Biochemist: This site mixes acidic side chains with exposed hydrophobic ones, so a binder has to cover greasy surface without stranding charge. The target is a DUF4760 domain-containing protein from Brevundimonas sp.

Target sequence: MTTAQIIQLAVQAILTLGGAWLAASLTMRLTLKRFFRERSWEKKAAAYTVVFEGLHDMLDWHGEHFEAEISGHELPDDRQAVLKERYRKARDDVRRSIAGQAWLLDPHVTDEIDALWRELHKRRNSMFEELDEGYGAIASSQQKIVAIAKQDLAR

Starting minibinder, 76 residues: DRSERLIEFQLERLQAHGITSEQFASAVAAYEKGEVDNPDVKLVERMVQTLKRVGLSEEERNRVILELMDRLAEAQ

The predicted pose of the binder on its target:
Amino acid sequence: MTTAQIIQLAVQAILTLGGAWLAASLTMRLTLKRFFRERSWEKKAAAYTVVFEGLHDMLDWHGEHFEAEISGHELPDDRQAVLKERYRKARDDVRRSIAGQAWLLDPHVTDEIDALWRELHKRRNSMFEELDEGYGAIASSQQKIVAIAKQDLAR
Amino acid sequence: DRSERLIEFQLERLQAHGITSEQFASAVAAYEKGEVDNPDVKLVERMVQTLKRVGLSEEERNRVILELMDRLAEAQ
Repeated sequence: MTTAQIIQLAVQAILTLGGAWLAASLTMRLTLKRFFRERSWEKKAAAYTVVFEGLHDMLDWHGEHFEAEISGHELPDDRQAVLKERYRKARDDVRRSIAGQAWLLDPHVTDEIDALWRELHKRRNSMFEELDEGYGAIASSQQKIVAIAKQDLAR
Repeated sequence: DRSERLIEFQLERLQAHGITSEQFASAVAAYEKGEVDNPDVKLVERMVQTLKRVGLSEEERNRVILELMDRLAEAQ
């Protein structure tokens, strides 16, 4: 083999190894970015799910009591106890998510939940108004937060 | 009757908020045009959403609204 042939083979080997190194490095970076992005997404989705499930259980409390009011019937005591406990747990779960996982949630979600708490604490003129206004407030917040979550999780 | 109880509850709500028959009629008209920047219109919006939630058709909701206007006018 000539000196020129040896030099050409050496250059080809360097370019091939350099190209393989660059391809492997880029593949590793993209793979790691994709892995961490998927993990962050899952944590975000879980935080939003806690909020959605909590708002749903609060909505159910208002809805069942509202239907009882307009139908002129009282809910059985055991059903009222179940709904009350689910509402209490849902409220606490939402508060915990907002306080402890605020860094995972879009800040507008925290603002909306704070506004919802203020709305639910307003004094109303009747049980009917409390049930109906509370239901509407929770449903409105739920719709706004769904829109925020869809946008946040699509990123 | 479920319908009558709902109408009476909604009338009590309107009276407690101090809305007159004329203000209610104006707010309903504004709501139908898509205006939502007025407290009276927001009250109408919430009332309409309640009527939808209980399963009333558009025709049934319109009848309830007209009945509320009549009862509100009679109370004044």

Structural biologist: The binder meets it with helices 1 and 3. Every structure and outcome here comes from computation, not experiment. Edits are always to the binder, each variant built on the best design so far, the incumbent.

Biochemist: Take Phe9Gln, Gln10Asn, Ala16Arg and Asp40Pro. In helix 1, Phe9 rests on the target's Glu69, Ile70 and Phe128, Gln10 on Phe128, and Ala16 on Asn125; Asp40 has no steady partner. Which is expected to bind more tightly, variant or incumbent?

Structural biologist: The incumbent, by a wide predicted margin. The variant finds no reliable pose. Glutamine may cover the hydrophobic patch poorly, and proline could disturb helix 3.

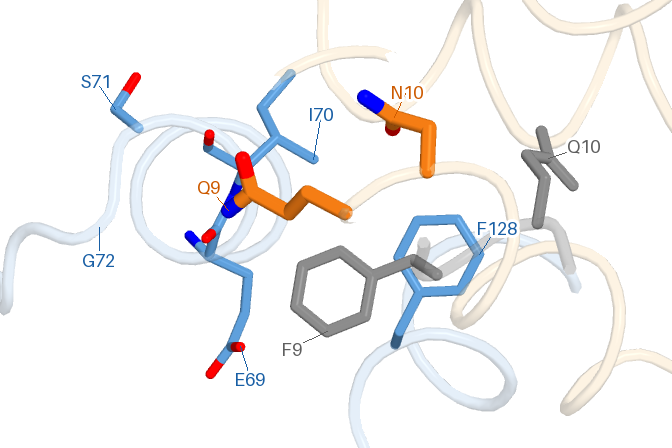
Phe9Gln and Gln10Asn on the incumbent's pose near Glu69, Ile70 and Phe128, with old side chains gray, new ones orange and target residues blue. Throughout, dashed lines are the polar contacts of just the one model drawn; only those that persist from model to model count as bonds in the text.

Biochemist: Are Arg5Lys, Arg13Lys, Thr50Ala and Val54Glu an improvement? Arg5 hydrogen-bonds to the target's Glu69 backbone, and Arg13 pairs with Asp132 and Glu133. In helix 3, Thr50 hydrogen-bonds to Asp132 and, like Val54, touches Phe66.

Structural biologist: No, a large predicted regression, with no trustworthy pose. Lysine keeps the charge but lacks arginine's broad hydrogen-bonding head, and glutamate adds acid beside an acidic site. Either could matter.

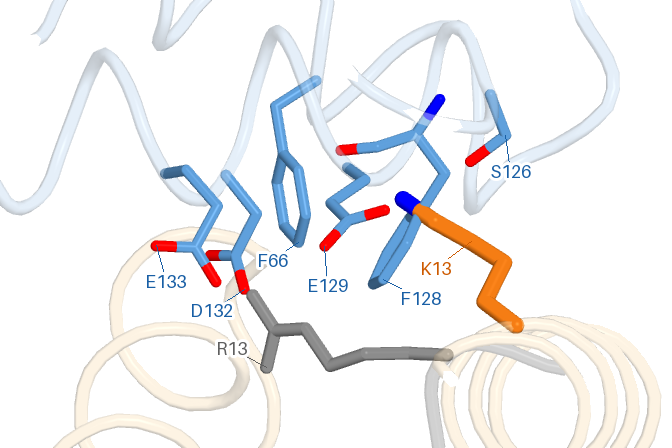
Arg13Lys on the incumbent's pose near the target's Glu129, Asp132 and Glu133.

Biochemist: Better or worse after Arg5Met, Leu6Arg, Phe9Val and His17Tyr? Besides those Arg5 and Phe9 contacts, Leu6 leans on the target's Phe128 and His17 hydrogen-bonds to Glu129.

Structural biologist: Much worse, apparently; the model cannot place it confidently. Hydrophobic cover for Phe128 probably thins as hydrogen bonds are disturbed.

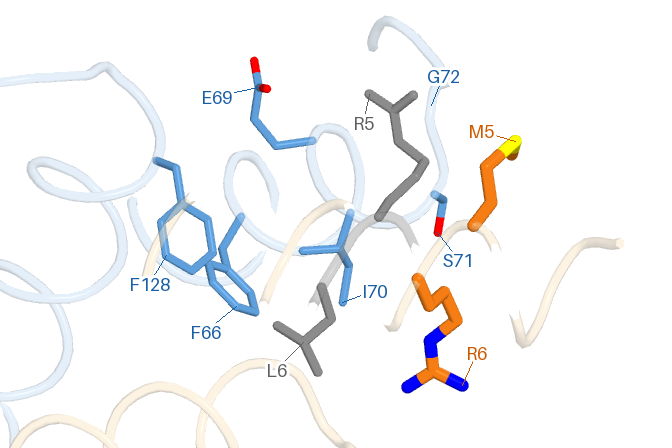
Arg5Met and Leu6Arg on the incumbent's pose near the target's Glu69, Ile70 and Phe128.

Biochemist: Would I regret ordering Arg46Thr with Arg53Met? In helix 3, Arg46 forms a salt bridge with the target's Glu133; Arg53 forms one with Asp132 and lies against Phe66 and Tyr135.

Structural biologist: Probably: predicted binding falls sharply, and no clear pose emerges. Neutral side chains cannot balance those acids, the likely cost.

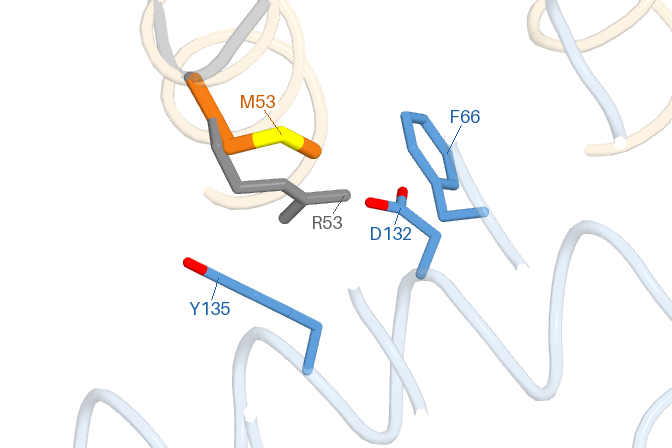
Arg53Met on the incumbent's pose near the target's Phe66, Asp132 and Tyr135.

Biochemist: Phe9Leu and Thr50Ser change the ring over the target's Ile70 and Phe128 and the residue touching Phe66 and Asp132. Up, down or flat?

Structural biologist: Up, in the prediction, so this becomes the incumbent. Leu9 keeps the ring's partners; Ser50 leaves Phe66 but retains the Asp132 hydrogen bond. The binder's Arg5 gains a salt bridge to Glu69, and its Arg13 one to Glu129. Smaller side chains may let the helices seat better, though neither edit can claim the credit alone.

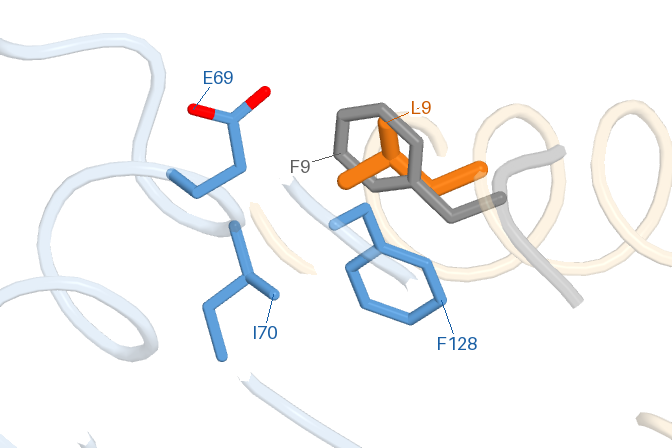
Phe9Leu beside the target's Glu69, Ile70 and Phe128.

Biochemist: Would Leu6Gln, Gln10Arg, Arg13Asn and Arg46Gln hurt? Leu6 and Gln10 touch the target's Phe128; Arg13 pairs with Glu129, Asp132 and Glu133, and Arg46 with Glu133.

Structural biologist: Yes, they're predicted to hurt badly, leaving the pose uncertain. The acidic cluster loses two positive partners, and an arginine at position 10 seemingly cannot compensate.

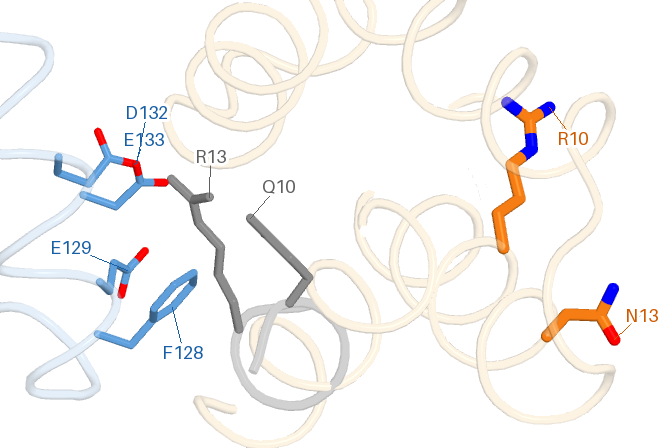
Arg13Asn and Gln10Arg on the incumbent's pose near the target's Phe128, Glu129, Asp132 and Glu133.

Biochemist: Compare Arg2Ala, Leu9His, Ala16Asp and Val54Phe with the incumbent. Arg2 pairs with the target's Glu67; Arg2, Leu9 and Val54 all touch Ile70; Val54 also meets Phe66, and Ala16 meets Asn125. Which is predicted to bind more tightly?

Structural biologist: The incumbent, by far, as modelled. Ala2 loses Glu67 and only grazes Ile70, His9 slips off Ile70, Phe54 leaves Phe66, and Asp16 stays against Asn125. The recently gained salt bridges vanish too. The binder's Leu6 now reaches Ile70 and its Arg53 bonds to Asp132's backbone, but the lost charge pairs probably outweigh that.

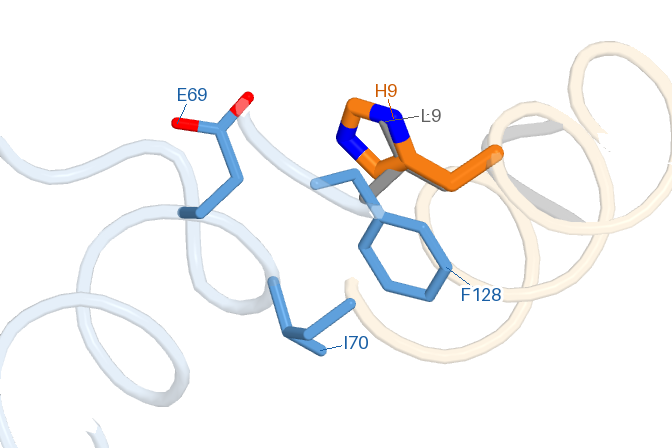
Leu9His near the target's Glu69, Ile70 and Phe128, with the old binder laid onto the new pose.

Biochemist: Do Arg5Ser, Arg13Lys, Arg46Ala and Arg53Glu improve predicted binding? These arginines pair with the target's Glu69, Glu129, Asp132 and Glu133.

Structural biologist: No, the computed regression is severe, without a dependable pose. Much positive charge disappears, and glutamate at 53 would likely repel Asp132.

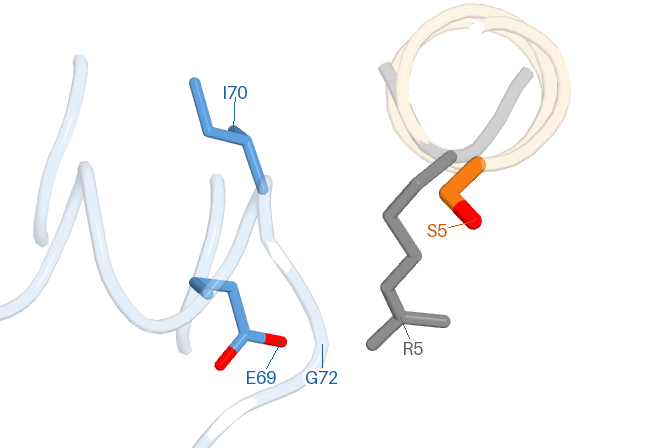
Arg5Ser on the incumbent's pose near the target's Glu69, Ile70 and Gly72.

Biochemist: And Arg13His with Val54Ile, better or worse? Arg13 spans the target's acidic cluster, while Val54 sits against Phe66 and Ile70.

Structural biologist: Far worse, the prediction says, and the placement is doubtful. Histidine is shorter and mostly neutral, so I suspect lost salt bridges, although isoleucine's extra bulk could contribute.

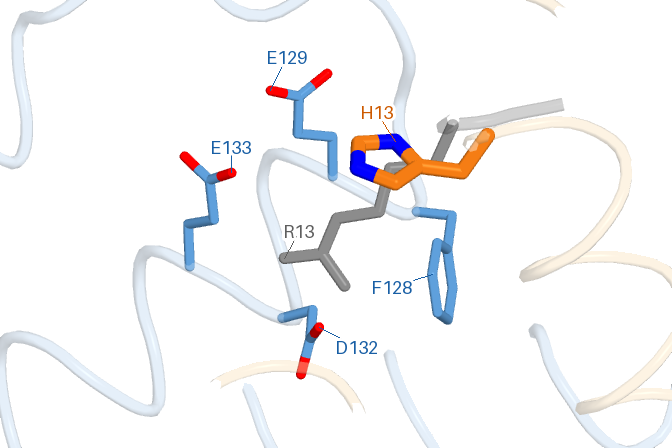
Arg13His beside the target's Glu129, Asp132 and Glu133.

Biochemist: Would I regret Arg2His, Arg13Lys, Arg53His and Val54Ala? The arginines engage the target's Glu67 and the cluster around Asp132; Val54 covers Phe66 and Ile70.

Structural biologist: Probably; expected binding drops steeply, with no convincing pose. Weaker charge pairing and thinner packing are both plausible causes. Arg13Lys never appears alone, so its share is unknown.

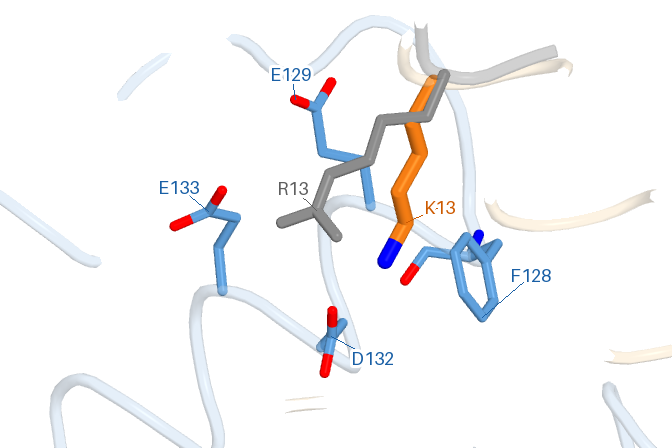
Arg13Lys on the incumbent's pose near the target's Phe128, Glu129, Asp132 and Glu133.

Biochemist: Up, down or flat for Arg5Lys and Arg53Tyr? Arg5 holds the target's Glu69 by backbone and side chain; Arg53 pairs with Asp132 and touches Tyr135.

Structural biologist: Far down, as computed. Lys5 keeps only Ile70, while Tyr53 nestles against Phe66 and Tyr135 but gives up Asp132. Aromatic packing apparently doesn't repay the missing polar bonds.

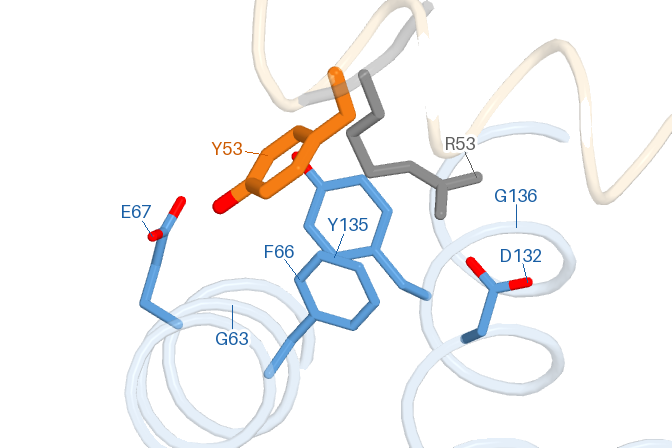
Arg53Tyr beside the target's Phe66, Asp132 and Tyr135.

Biochemist: Would Glu8Gln, Ala16Ser, Asn38Ser and Val41Ala hurt? Only Ala16 has a steady partner, the target's Asn125.

Structural biologist: No, they're predicted to help, and all carry forward into the new incumbent. Ser16 stays against Asn125 and adds hydrogen bonding, including through backbone. A small hydroxyl suits that loop amide, the likeliest explanation, though the other edits could act indirectly without touching the target.

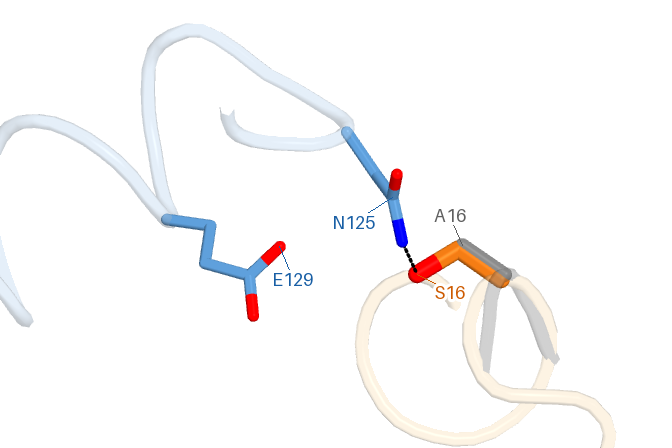
Ala16Ser beside the target's Asn125 and Glu129.

Biochemist: Which is expected to bind more tightly, that incumbent or the variant with Arg5Tyr, Arg13Tyr, His17Glu and Arg53Phe? The arginines pair with the target's Glu69, Asp132 and Glu133; His17 hydrogen-bonds to Glu129.

Structural biologist: The incumbent is predicted far ahead, and the variant has no settled pose. Rings cannot form those salt bridges, and glutamate at 17 would presumably repel Glu129.

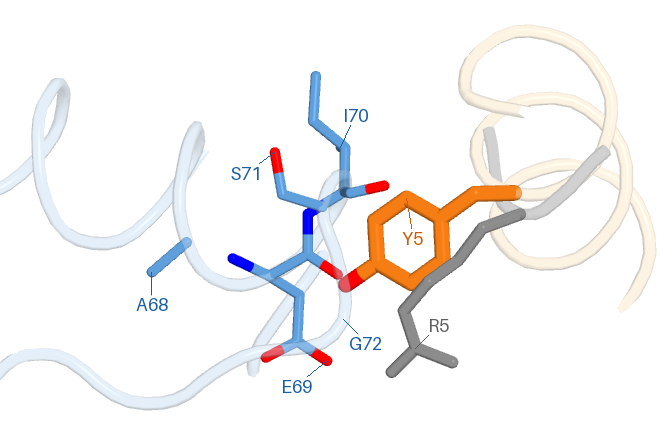
Arg5Tyr on the incumbent's pose near the target's Glu69, Ile70 and Gly72.

Biochemist: Is Glu58Ala with Gln76Glu an improvement? The first sits in helix 4, the second at the tail, neither steadily touching the target.

Structural biologist: No, predicted binding is about the same, so the incumbent stays. The replacements find no partners either, which probably explains it.

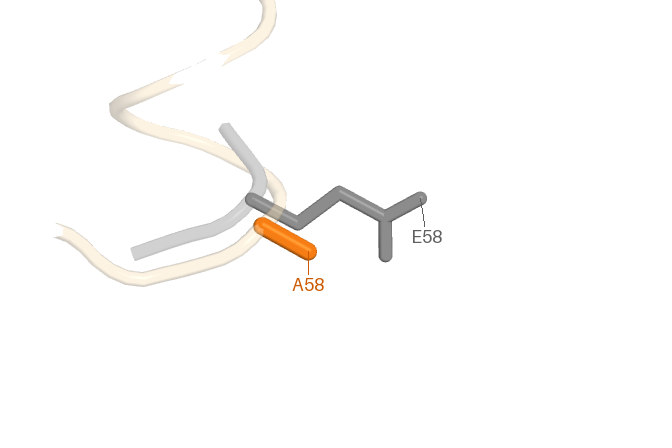
Glu58Ala, with no target residue close enough to draw.

Biochemist: Better or worse after Gln15Arg, Ser16Arg, Glu59Ala and Asp70Arg? Ser16 hydrogen-bonds to the target's Asn125; the rest have no steady contact.

Structural biologist: Much worse, by prediction. Arg16 still touches Asn125 but hydrogen-bonds to Ser126 instead, and the others remain unengaged. That exchange may cost something, but the contacts hardly explain so large a drop. Extra positive charge is apparently not enough by itself.

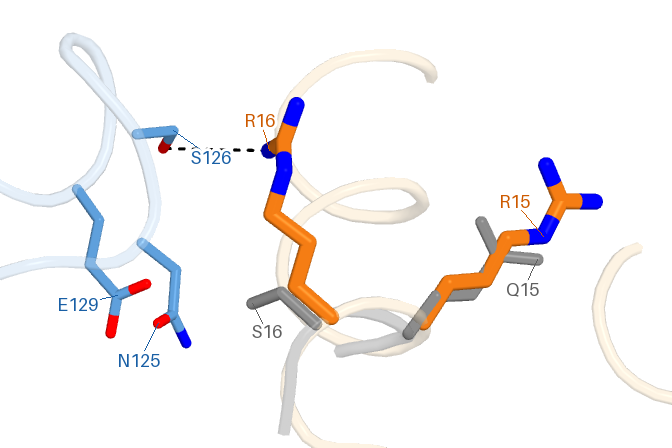
Ser16Arg and Gln15Arg near the target's Asn125, Ser126 and Glu129.

Biochemist: Would I regret Ser50Val with Arg53Trp? Ser50 hydrogen-bonds to the target's Asp132; Arg53 pairs with it and touches Tyr135.

Structural biologist: Probably: modelled binding is far poorer, with no credible pose. Hydrophobic replacements would likely crowd Asp132 while leaving its charge unsatisfied.

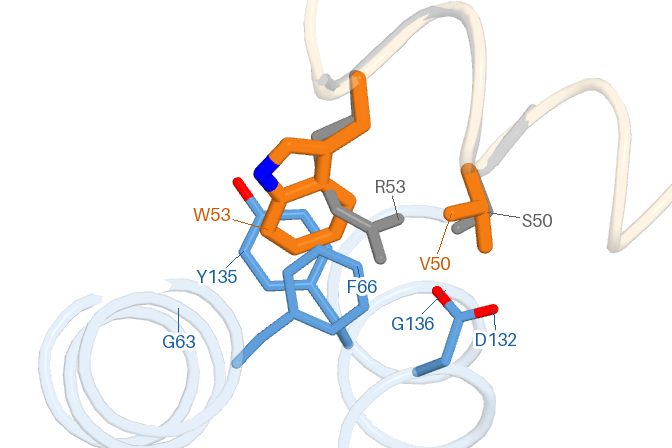
Arg53Trp and Ser50Val on the incumbent's pose near the target's Phe66, Asp132 and Tyr135.

Biochemist: Which design comes out best?

Structural biologist: The one carrying Glu8Gln, Phe9Leu, Ala16Ser, Asn38Ser, Val41Ala and Thr50Ser. It is predicted to bind far better than the start, with a confidently modelled interface.

Final sequence: DRSERLIQLQLERLQSHGITSEQFASAVAAYEKGEVDSPDAKLVERMVQSLKRVGLSEEERNRVILELMDRLAEAQ

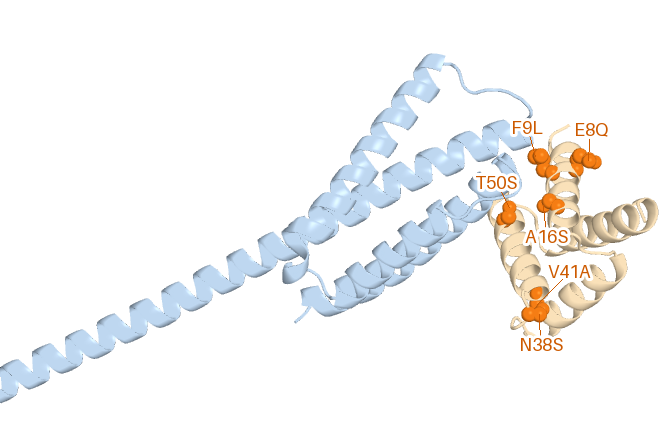
The final complex, target pale blue and binder pale orange, with side chains that differ from the start as orange spheres.

Biochemist: So what does this target want?

Structural biologist: The predictions favor arginines placed against its acids: binder position 2 against Glu67, 5 against Glu69, 13 against Asp132 and Glu133, 46 against Glu133, and 53 against Asp132. They favor moderately sized hydrophobes, Leu9 over the target's Ile70 and Phe128 and Val54 over Phe66 and Ile70, with the binder's Gln10 also against Phe128. Compact hydrogen-bonders complete the face: Ser16 for the target's Asn125, His17 for Glu129, and Ser50 for Asp132.

They argue against replacing those arginines, even with lysine, and against acids on the binding face, polar residues at 9, or bulk at 16 and 54. Edits always come in groups here, so each single-position preference remains an inference.